# Side-chain swaps in a nanobody against a TfoX/Sxy family protein

The target is a TfoX/Sxy family protein from Hyphomicrobiales, possibly a single domain of it: MAVSKEFAECLREQFSVVPGSETRRMFGGVGVFRHGLMYALGTSGGRLAFKTDSETIPAFEAAHCEEWIHTRANGTTARMGYWYAPDYILDDPEAFEKWAFEAYVTAVRADSRKPAGKRKLK

The starting nanobody, numbered sequentially along its chain: QVQLAETGGGLVQPGGARTLSCAASESVQRIYILGWYRQAPGKPRELVAEIQLDGRIIYGDSLKGRFTISRDNAANTVNLQMNNLAPEDTALYYCNAIIKLNNFYGNYWGQGTQVTVSS

Computed backbone of the complex, before any changes:
């Protein structure tokens, strides 16, 4: 099911608290980018997920969040390294900002580990 | 509570140079992402320069070469050297820091310092 224009616009507004963030509608969802790095996404089901790694996952577990499991059209699944956002932050801009910046920093760490020719931050 | 204070603004002639400084209440060695943004009247706030957590620097479009961001650990400041200034650079310049304290990133802004380039 495709992401509605209304959901995509809602995400753009929410992420305005993180300067330099851009939303891009993508097939099946919405990507949230900063300086060319994707760090959050809106799923086709209308839920927000953040990029994670081993350093950040414990905070998501402590907040009782779930890992996003991507299901492909053929029924197979993949772990994409994204976890659903805690529900409470959707109405709390200060908390939202903190969780969003953590996800951006995670995206920078992931980018730093790539070979130099593959990095998005120049 | 992290506090950021900008200094160095003022009136400058076209073609001139100016260094902005941002003093932080926390050690700049502990600040993960440091940046300068600017906002001209009626325009959105835009990136001038940002130092990433891994030291990489991102400059706003067309500003690289004229503007240089650096941190000065001895003075505990984040500095923006601006060269060859033009009236289009007139704006309120804001210091920005993203700092992880007690397991949370906080986003902090200064009050801004005005740079006005005479026409």
């Amino acid at each position: 099911m495709a992401v509605s224009k209304e959901f995509a616009e809602c995400l753009r507004e929410q992420f305005s608290v993180v300067p330099g963030s851009e939303t891009r509608r993508m097939f099946g969802g919405v990507g949230v980018f900063r300086h060319g790095l994707m760090y959050a996404l809106g799923t086709s089901g209308g839920r927000l997920a953040f990029k994670t790694d081993s350093e950040t996952i414990p905070a998501f577990e402590a907040a009782h969040c779930e890992e996003w499991i991507h299901t492909r059209a053929n029924g197979t699944t993949a772990r994409m390294g994204y976890w659903y956002a805690p529900d409470y932050i959707l109405d709390d801009p200060e908390a939202f900002e903190k969780w969003a910046f953590e996800a951006y920093v995670t995206a920078v760490r992931a980018d730093s580990r790539k070979p130099a020719g593959k990095r998005k931050l120049k | 509570q992290v506090q950021l204070a900008e200094t160095g603004g003022g009136l400058v002639q076209p073609g001139g140079a100016r260094t902005l400084s941002c003093a932080a209440s926390e050690s700049v060695q502990r600040i993960y992402i440091l940046g300068w943004y600017r906002q001209a009247p009626g325009k959105p706030r835009e990136l001038v320069a940002e130092i990433q957590l891994d030291g990489r620097i991102i400059y706003g479009d067309s500003l690289k070469g004229r503007f240089t961001i650096s941190r000065d650990n001895a003075a505990n400041t984040v500095n923006l050297q601006m060269n060859n200034l033009a009236p289009e650079d007139t704006a309120l310049y804001y210091c920005n820091a993203i700092i992880k304290l007690n397991n949370f990133y906080g986003n902090y802004w200064g009050q801004g310092t005005q740079v006005t380039v005479s026409s």

Every structure and every verdict on binding here comes from computation, not experiment.

## I33M/E50D/Y105L

In the nanobody, Ile33 of CDR1 rests on target Tyr104. Glu50 of CDR2 forms a salt bridge with target Arg34 and a hydrogen bond with His35, while Tyr105 of CDR3 covers target Phe101, Glu102 and Val105. What happens when all three change?

Predicted binding is reduced. Met33 adds contact with target Phe101, but Asp50 keeps only the salt bridge, and Leu105 no longer reaches target Val105. We cannot divide the blame among simultaneous swaps.

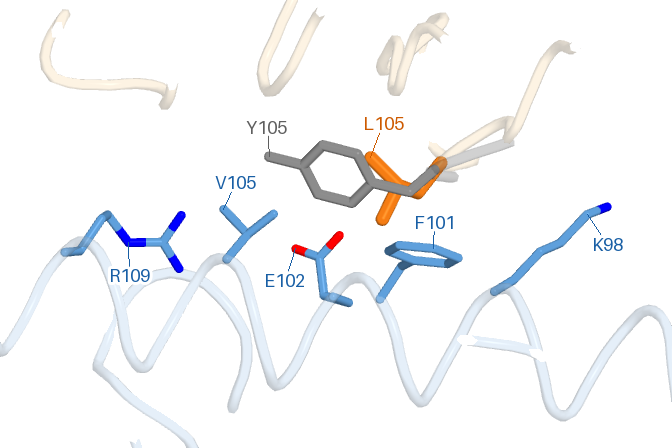
Y105L near target Phe101, Glu102 and Val105, with the old side chain gray, the new one orange and target residues blue. These views use one predicted model apiece and draw its polar contacts as dashes; the discussion ignores those that don't recur across predictions.

## L53E

Leu53 in CDR2 lies against Val105 and Val108 on a target helix. Would glutamate suit this spot?

The swap is predicted to be deleterious. Glu53 merely grazes target Val105 and Arg109. The nearby positive charge apparently cannot repay the loss of hydrophobic contact with the valines.

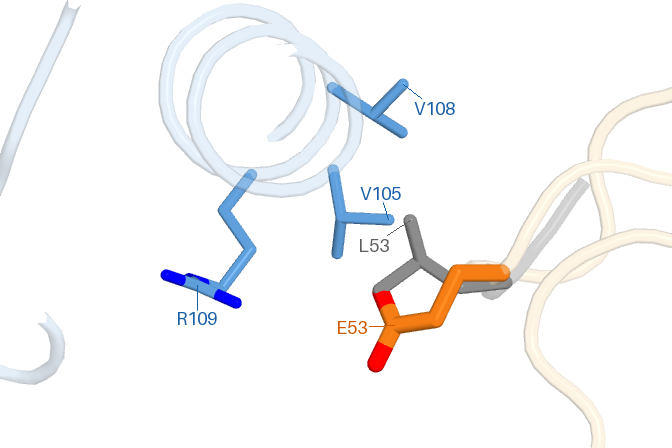
L53E beside target Val105, Val108 and Arg109.

## N107Q

Asn107 in CDR3 hydrogen-bonds to target Glu97 and touches Phe101. What does one more methylene do?

It is predicted to boost binding, and this mutant replaces the starting design as the incumbent. Gln107 keeps those partners, meets target Pro19 and hydrogen-bonds to the backbone of Val17. The extra reach probably lets the same amide chemistry bridge separate stretches of the target chain.

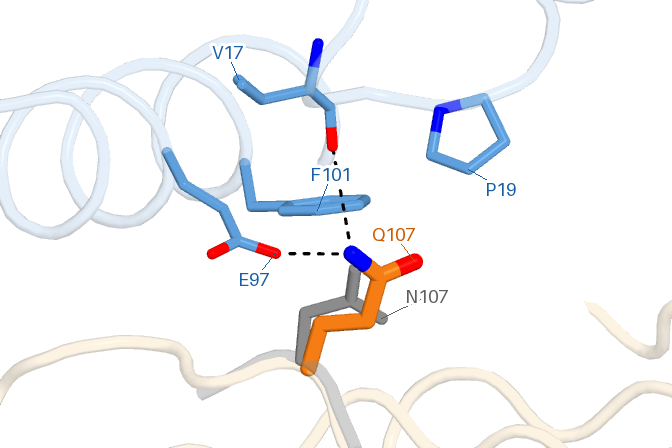
N107Q among target Val17, Pro19, Glu97 and Phe101.

## Q52S/L53W/D54E

In CDR2, Gln52 hydrogen-bonds to target Tyr104 and touches Leu121, Leu53 covers the target's valines, and Asp54 meets target Ser112. Can the loop take a smaller residue followed by two larger ones?

This combination is predicted to destabilize the complex severely. No reliable binding arrangement emerges, so contacts cannot tell us which swap is responsible.

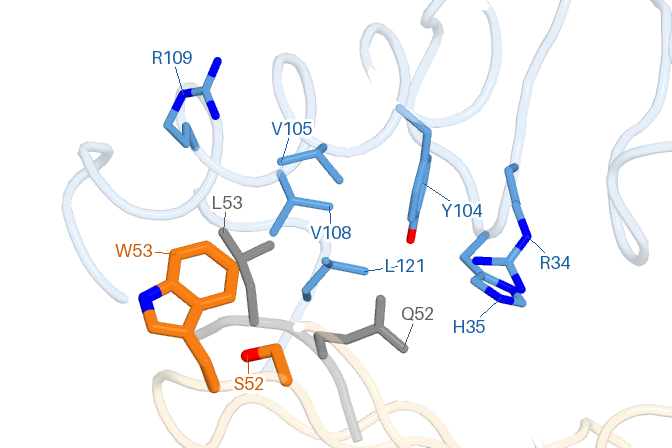
L53W and Q52S with target Tyr104, Val105, Val108 and Leu121.

## I58H

Ile58 in CDR2 nestles against His35, Leu121 and Lys122, all in target loops. How does histidine compare?

Predicted binding is sharply reduced, and the model cannot place the nanobody with confidence. Perhaps a flat, polar ring is a poor substitute for a branched hydrocarbon here.

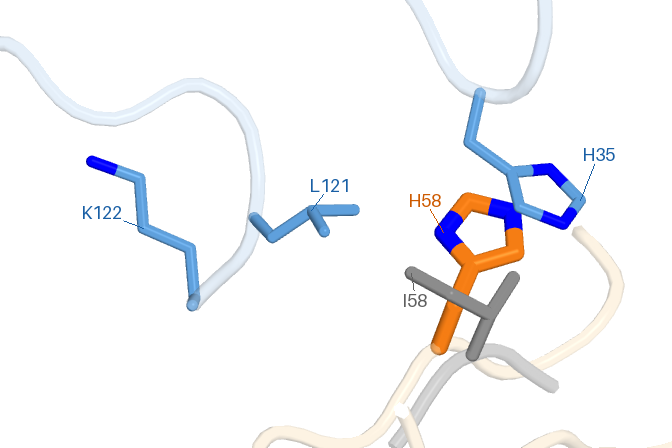
I58H with target His35, Leu121 and Lys122.

## I33V

Nanobody Ile33 leans on target Tyr104. Does removing a single carbon matter?

The swap is predicted to diminish binding. Val33 has no consistent partner, and nanobody Leu53 loses the target's valines too. Isoleucine's length may help seat the neighboring loop as well as its own side chain.

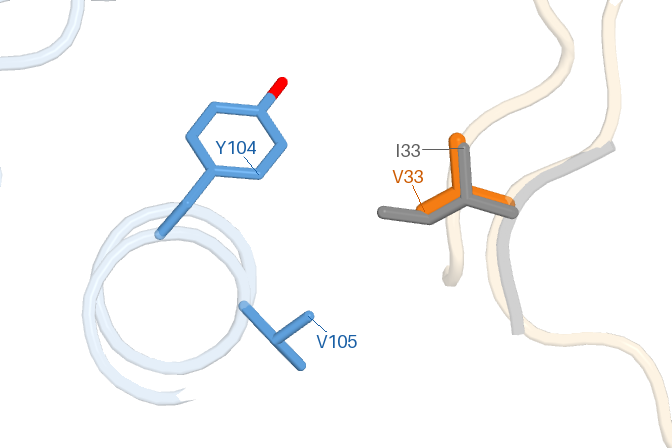
I33V near target Tyr104 and Val105.

## E50N/F104G/Q107A

Nanobody Glu50 engages target Arg34 and His35, Phe104 in CDR3 lies on target Lys98 and Trp99, and Gln107 links target Val17, Pro19, Glu97 and Phe101. What follows from neutralizing the first and trimming the others?

The mutant is predicted to be strongly deleterious, with no dependable pose. Losing the salt bridge or the glutamine's hydrogen bonds could be the cause, but neither is tested alone here.

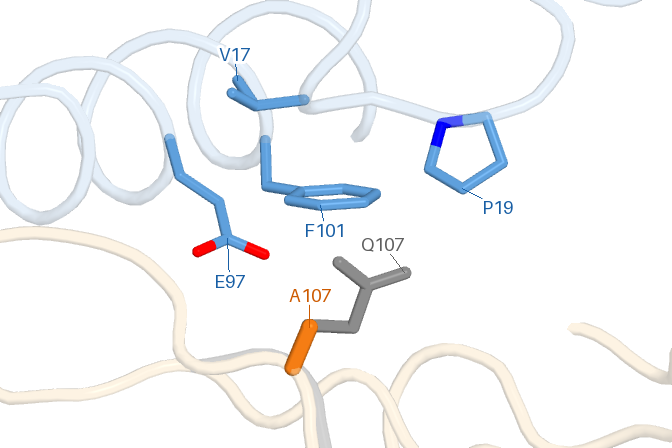
Q107A laid onto the incumbent's pose, with target Val17, Pro19, Glu97 and Phe101.

## I98L

Ile98 in CDR3 sits against target Phe101. Is its isomer interchangeable with it?

Predicted binding falls. Leu98 still touches the ring, while elsewhere nanobody Ile58 loses target Lys122 and Arg56 gains a hydrogen bond to the backbone of target Leu121. These contacts offer no clear explanation, though the position of the branch may matter.

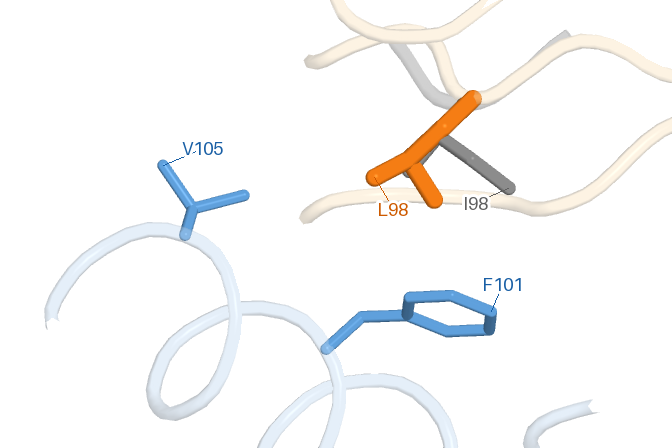
I98L beside target Phe101 and Val105.

## I33N

Return to nanobody Ile33 on target Tyr104. What about an amide of similar size?

The swap is predicted to diminish binding greatly. Asn33 only brushes target Arg34 and Tyr104. Nanobody Leu53 comes off the target's valines and Asp54 off target Ser112, despite gains by nanobody Tyr32 and Arg56. Together with the valine result, this suggests that the site wants both reach and hydrophobicity.

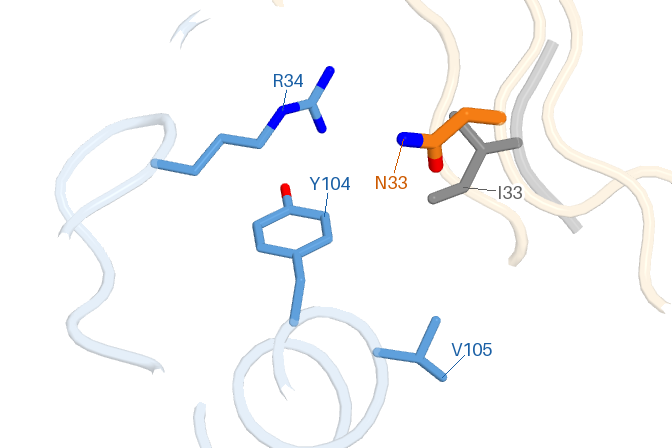
I33N near target Arg34, Tyr104 and Val105.

## I58V/Y105H/Q107E

Nanobody Ile58 touches target His35, Leu121 and Lys122, Tyr105 covers target Phe101, Glu102 and Val105, and Gln107 bonds to target Val17 and Glu97. How do three loosely similar replacements fare?

Predicted binding drops steeply, and the nanobody's placement becomes uncertain. Glu107 would bring a negative charge toward target Glu97, a plausible liability, although the other swaps may contribute.

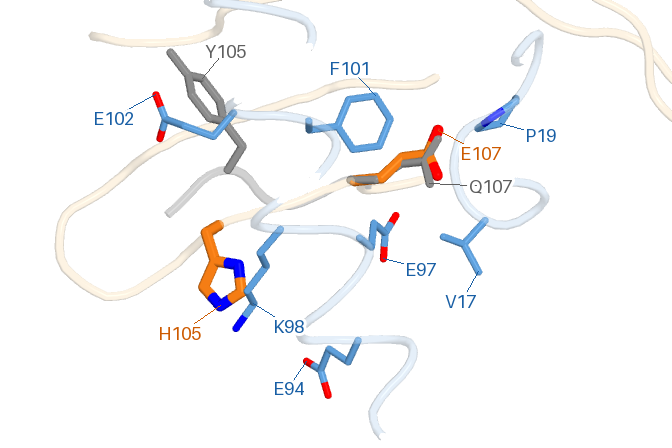
Y105H and Q107E laid onto the incumbent's pose, with target Val17, Pro19, Glu97, Phe101 and Glu102.

## I58F

Would a nonpolar ring serve where nanobody Ile58 meets target His35, Leu121 and Lys122?

The swap is predicted to destabilize the complex. Phe58 retains only His35, and although nanobody Glu50 and Arg56 gain contacts, Leu53 and Asp54 lose theirs. Since histidine also fares poorly, the site probably cares about shape as well as hydrophobicity.

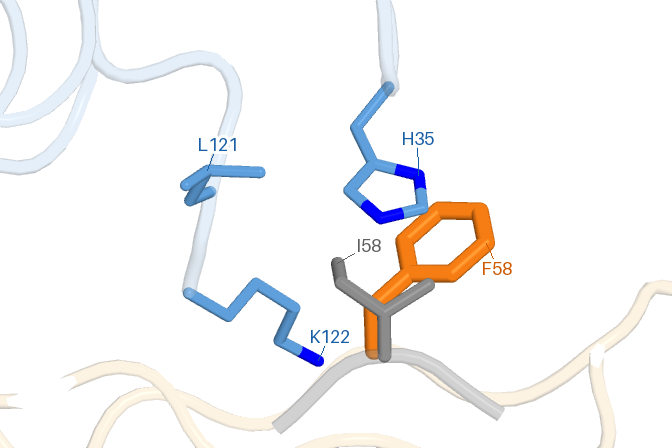
I58F with target His35, Leu121 and Lys122.

## Y105R

Nanobody Tyr105 lies over target Phe101, Glu102 and Val105. What would a positive charge do beside that glutamate?

It is predicted to be highly deleterious. Arg105 does form a salt bridge with target Glu102, but nanobody Lys100 loses its own to the same residue. The arginine also leaves target Phe101 and approaches the like-charged Arg109, while nanobody Gln107 loses its bond to target Val17. It seems to displace an existing salt bridge and add repulsion.

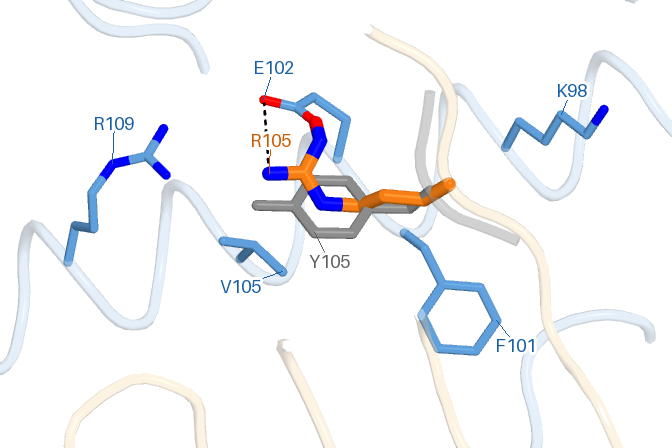
Y105R among target Phe101, Glu102, Val105 and Arg109.

## I58G

Suppose nanobody Ile58 gives up the whole side chain that meets target His35, Leu121 and Lys122. What then?

Predicted binding is greatly reduced, and no trustworthy pose is found. Glycine offers no side chain to pack and may also loosen the nanobody's backbone.

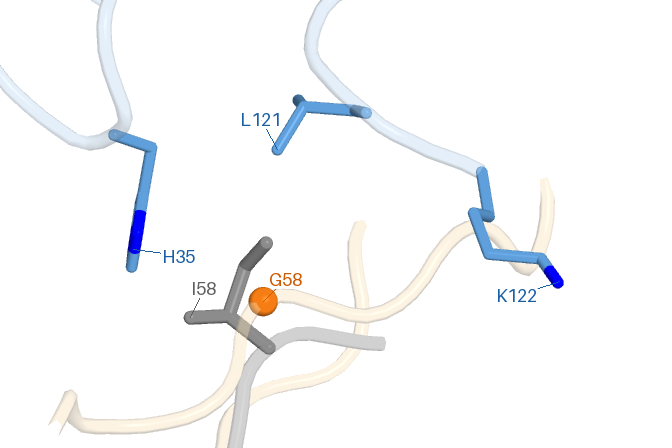
I58G with target His35, Leu121 and Lys122.

## Y105S

Consider again nanobody Tyr105, spread over target Phe101, Glu102 and Val105. How does a small hydroxyl side chain compare?

The swap is predicted to be beneficial, and the incumbent now carries N107Q/Y105S. Ser105 still touches target Phe101, hydrogen-bonds to Glu102 through both side chain and backbone, and makes a backbone-to-backbone hydrogen bond with Lys98. Nanobody Tyr32 picks up target Val105. A small residue probably lets CDR3 approach the helix more closely than the larger ones tried here.

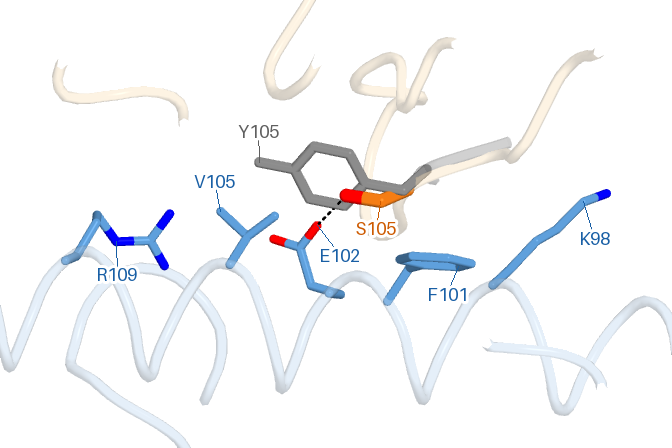
Y105S among target Lys98, Phe101, Glu102 and Val105.

## Y32Q/Q52L/F104G

Nanobody Tyr32 in CDR1 now touches target Val105. Gln52 bonds to target Tyr104 and contacts Leu121, and Phe104 rests on target Lys98 and Trp99. What comes of exchanging two rings and an amide?

Predicted binding is improved, and all three swaps join the incumbent. Gln32 keeps target Val105, Leu52 moves to target Val108, and Gly104 only skims target Lys98 and Glu102. Nanobody Glu50 loses its hydrogen bond to target His35, and Ile58 lets go of target Leu121 and Lys122. Leucine against valine is a plausible gain, but no swap can claim the credit alone. Notice that F104G also appeared in a strongly deleterious mutant, so a combination's result need not describe each member.

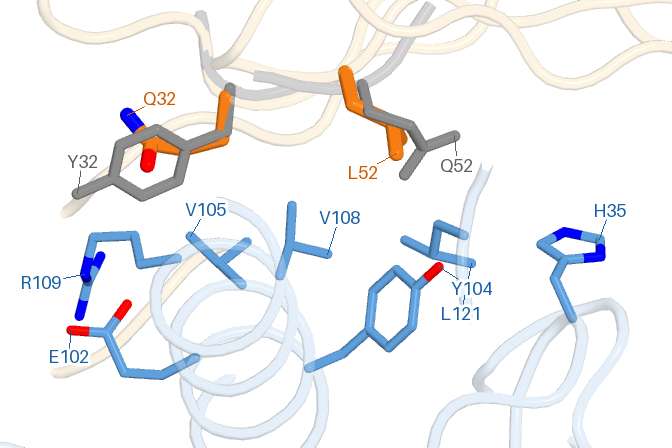
Q52L and Y32Q near target Tyr104, Val105, Val108 and Leu121.

## Y32Q/Q52L/F104G/Y105S/N107Q

This is the best design overall, with a confidently modelled interface and predicted binding far better than at the start.

Its sequence: QVQLAETGGGLVQPGGARTLSCAASESVQRIQILGWYRQAPGKPRELVAEILLDGRIIYGDSLKGRFTISRDNAANTVNLQMNNLAPEDTALYYCNAIIKLNNGSGQYWGQGTQVTVSS

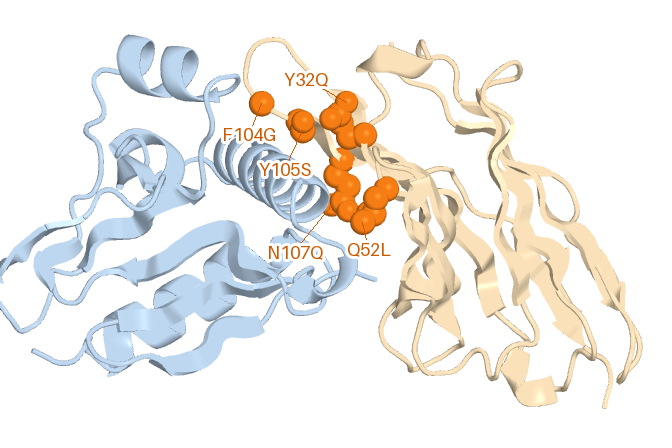
The final complex, with the target pale blue, the nanobody pale orange and the changed side chains as orange spheres.

## What does this target want from a binder?

The predictions favor hydrophobic side chains along the target's helical face: nanobody Ile98 on Phe101, Ile33 on Tyr104, and Leu53 on Val105 and Val108, with Leu52 fitting alongside. Isoleucine also outperforms everything tried at nanobody position 58, beside target His35.

Around that core, the favored design uses well-placed polar groups. Its small Ser105 bonds to target Lys98 and Glu102, and its long, neutral Gln107 joins target Val17 and Glu97. It retains salt bridges from nanobody Glu50, Arg56 and Lys100 to target Arg34, Asp111 and Glu102 respectively, though none was swapped in isolation.

In the nanobody, the predictions argue against shorter or polar residues at 33, glutamate at 53, rings or glycine at 58, leucine at 98 and arginine at 105. They favor a close fit of shape and reach over adding a charge just because an opposite one lies nearby.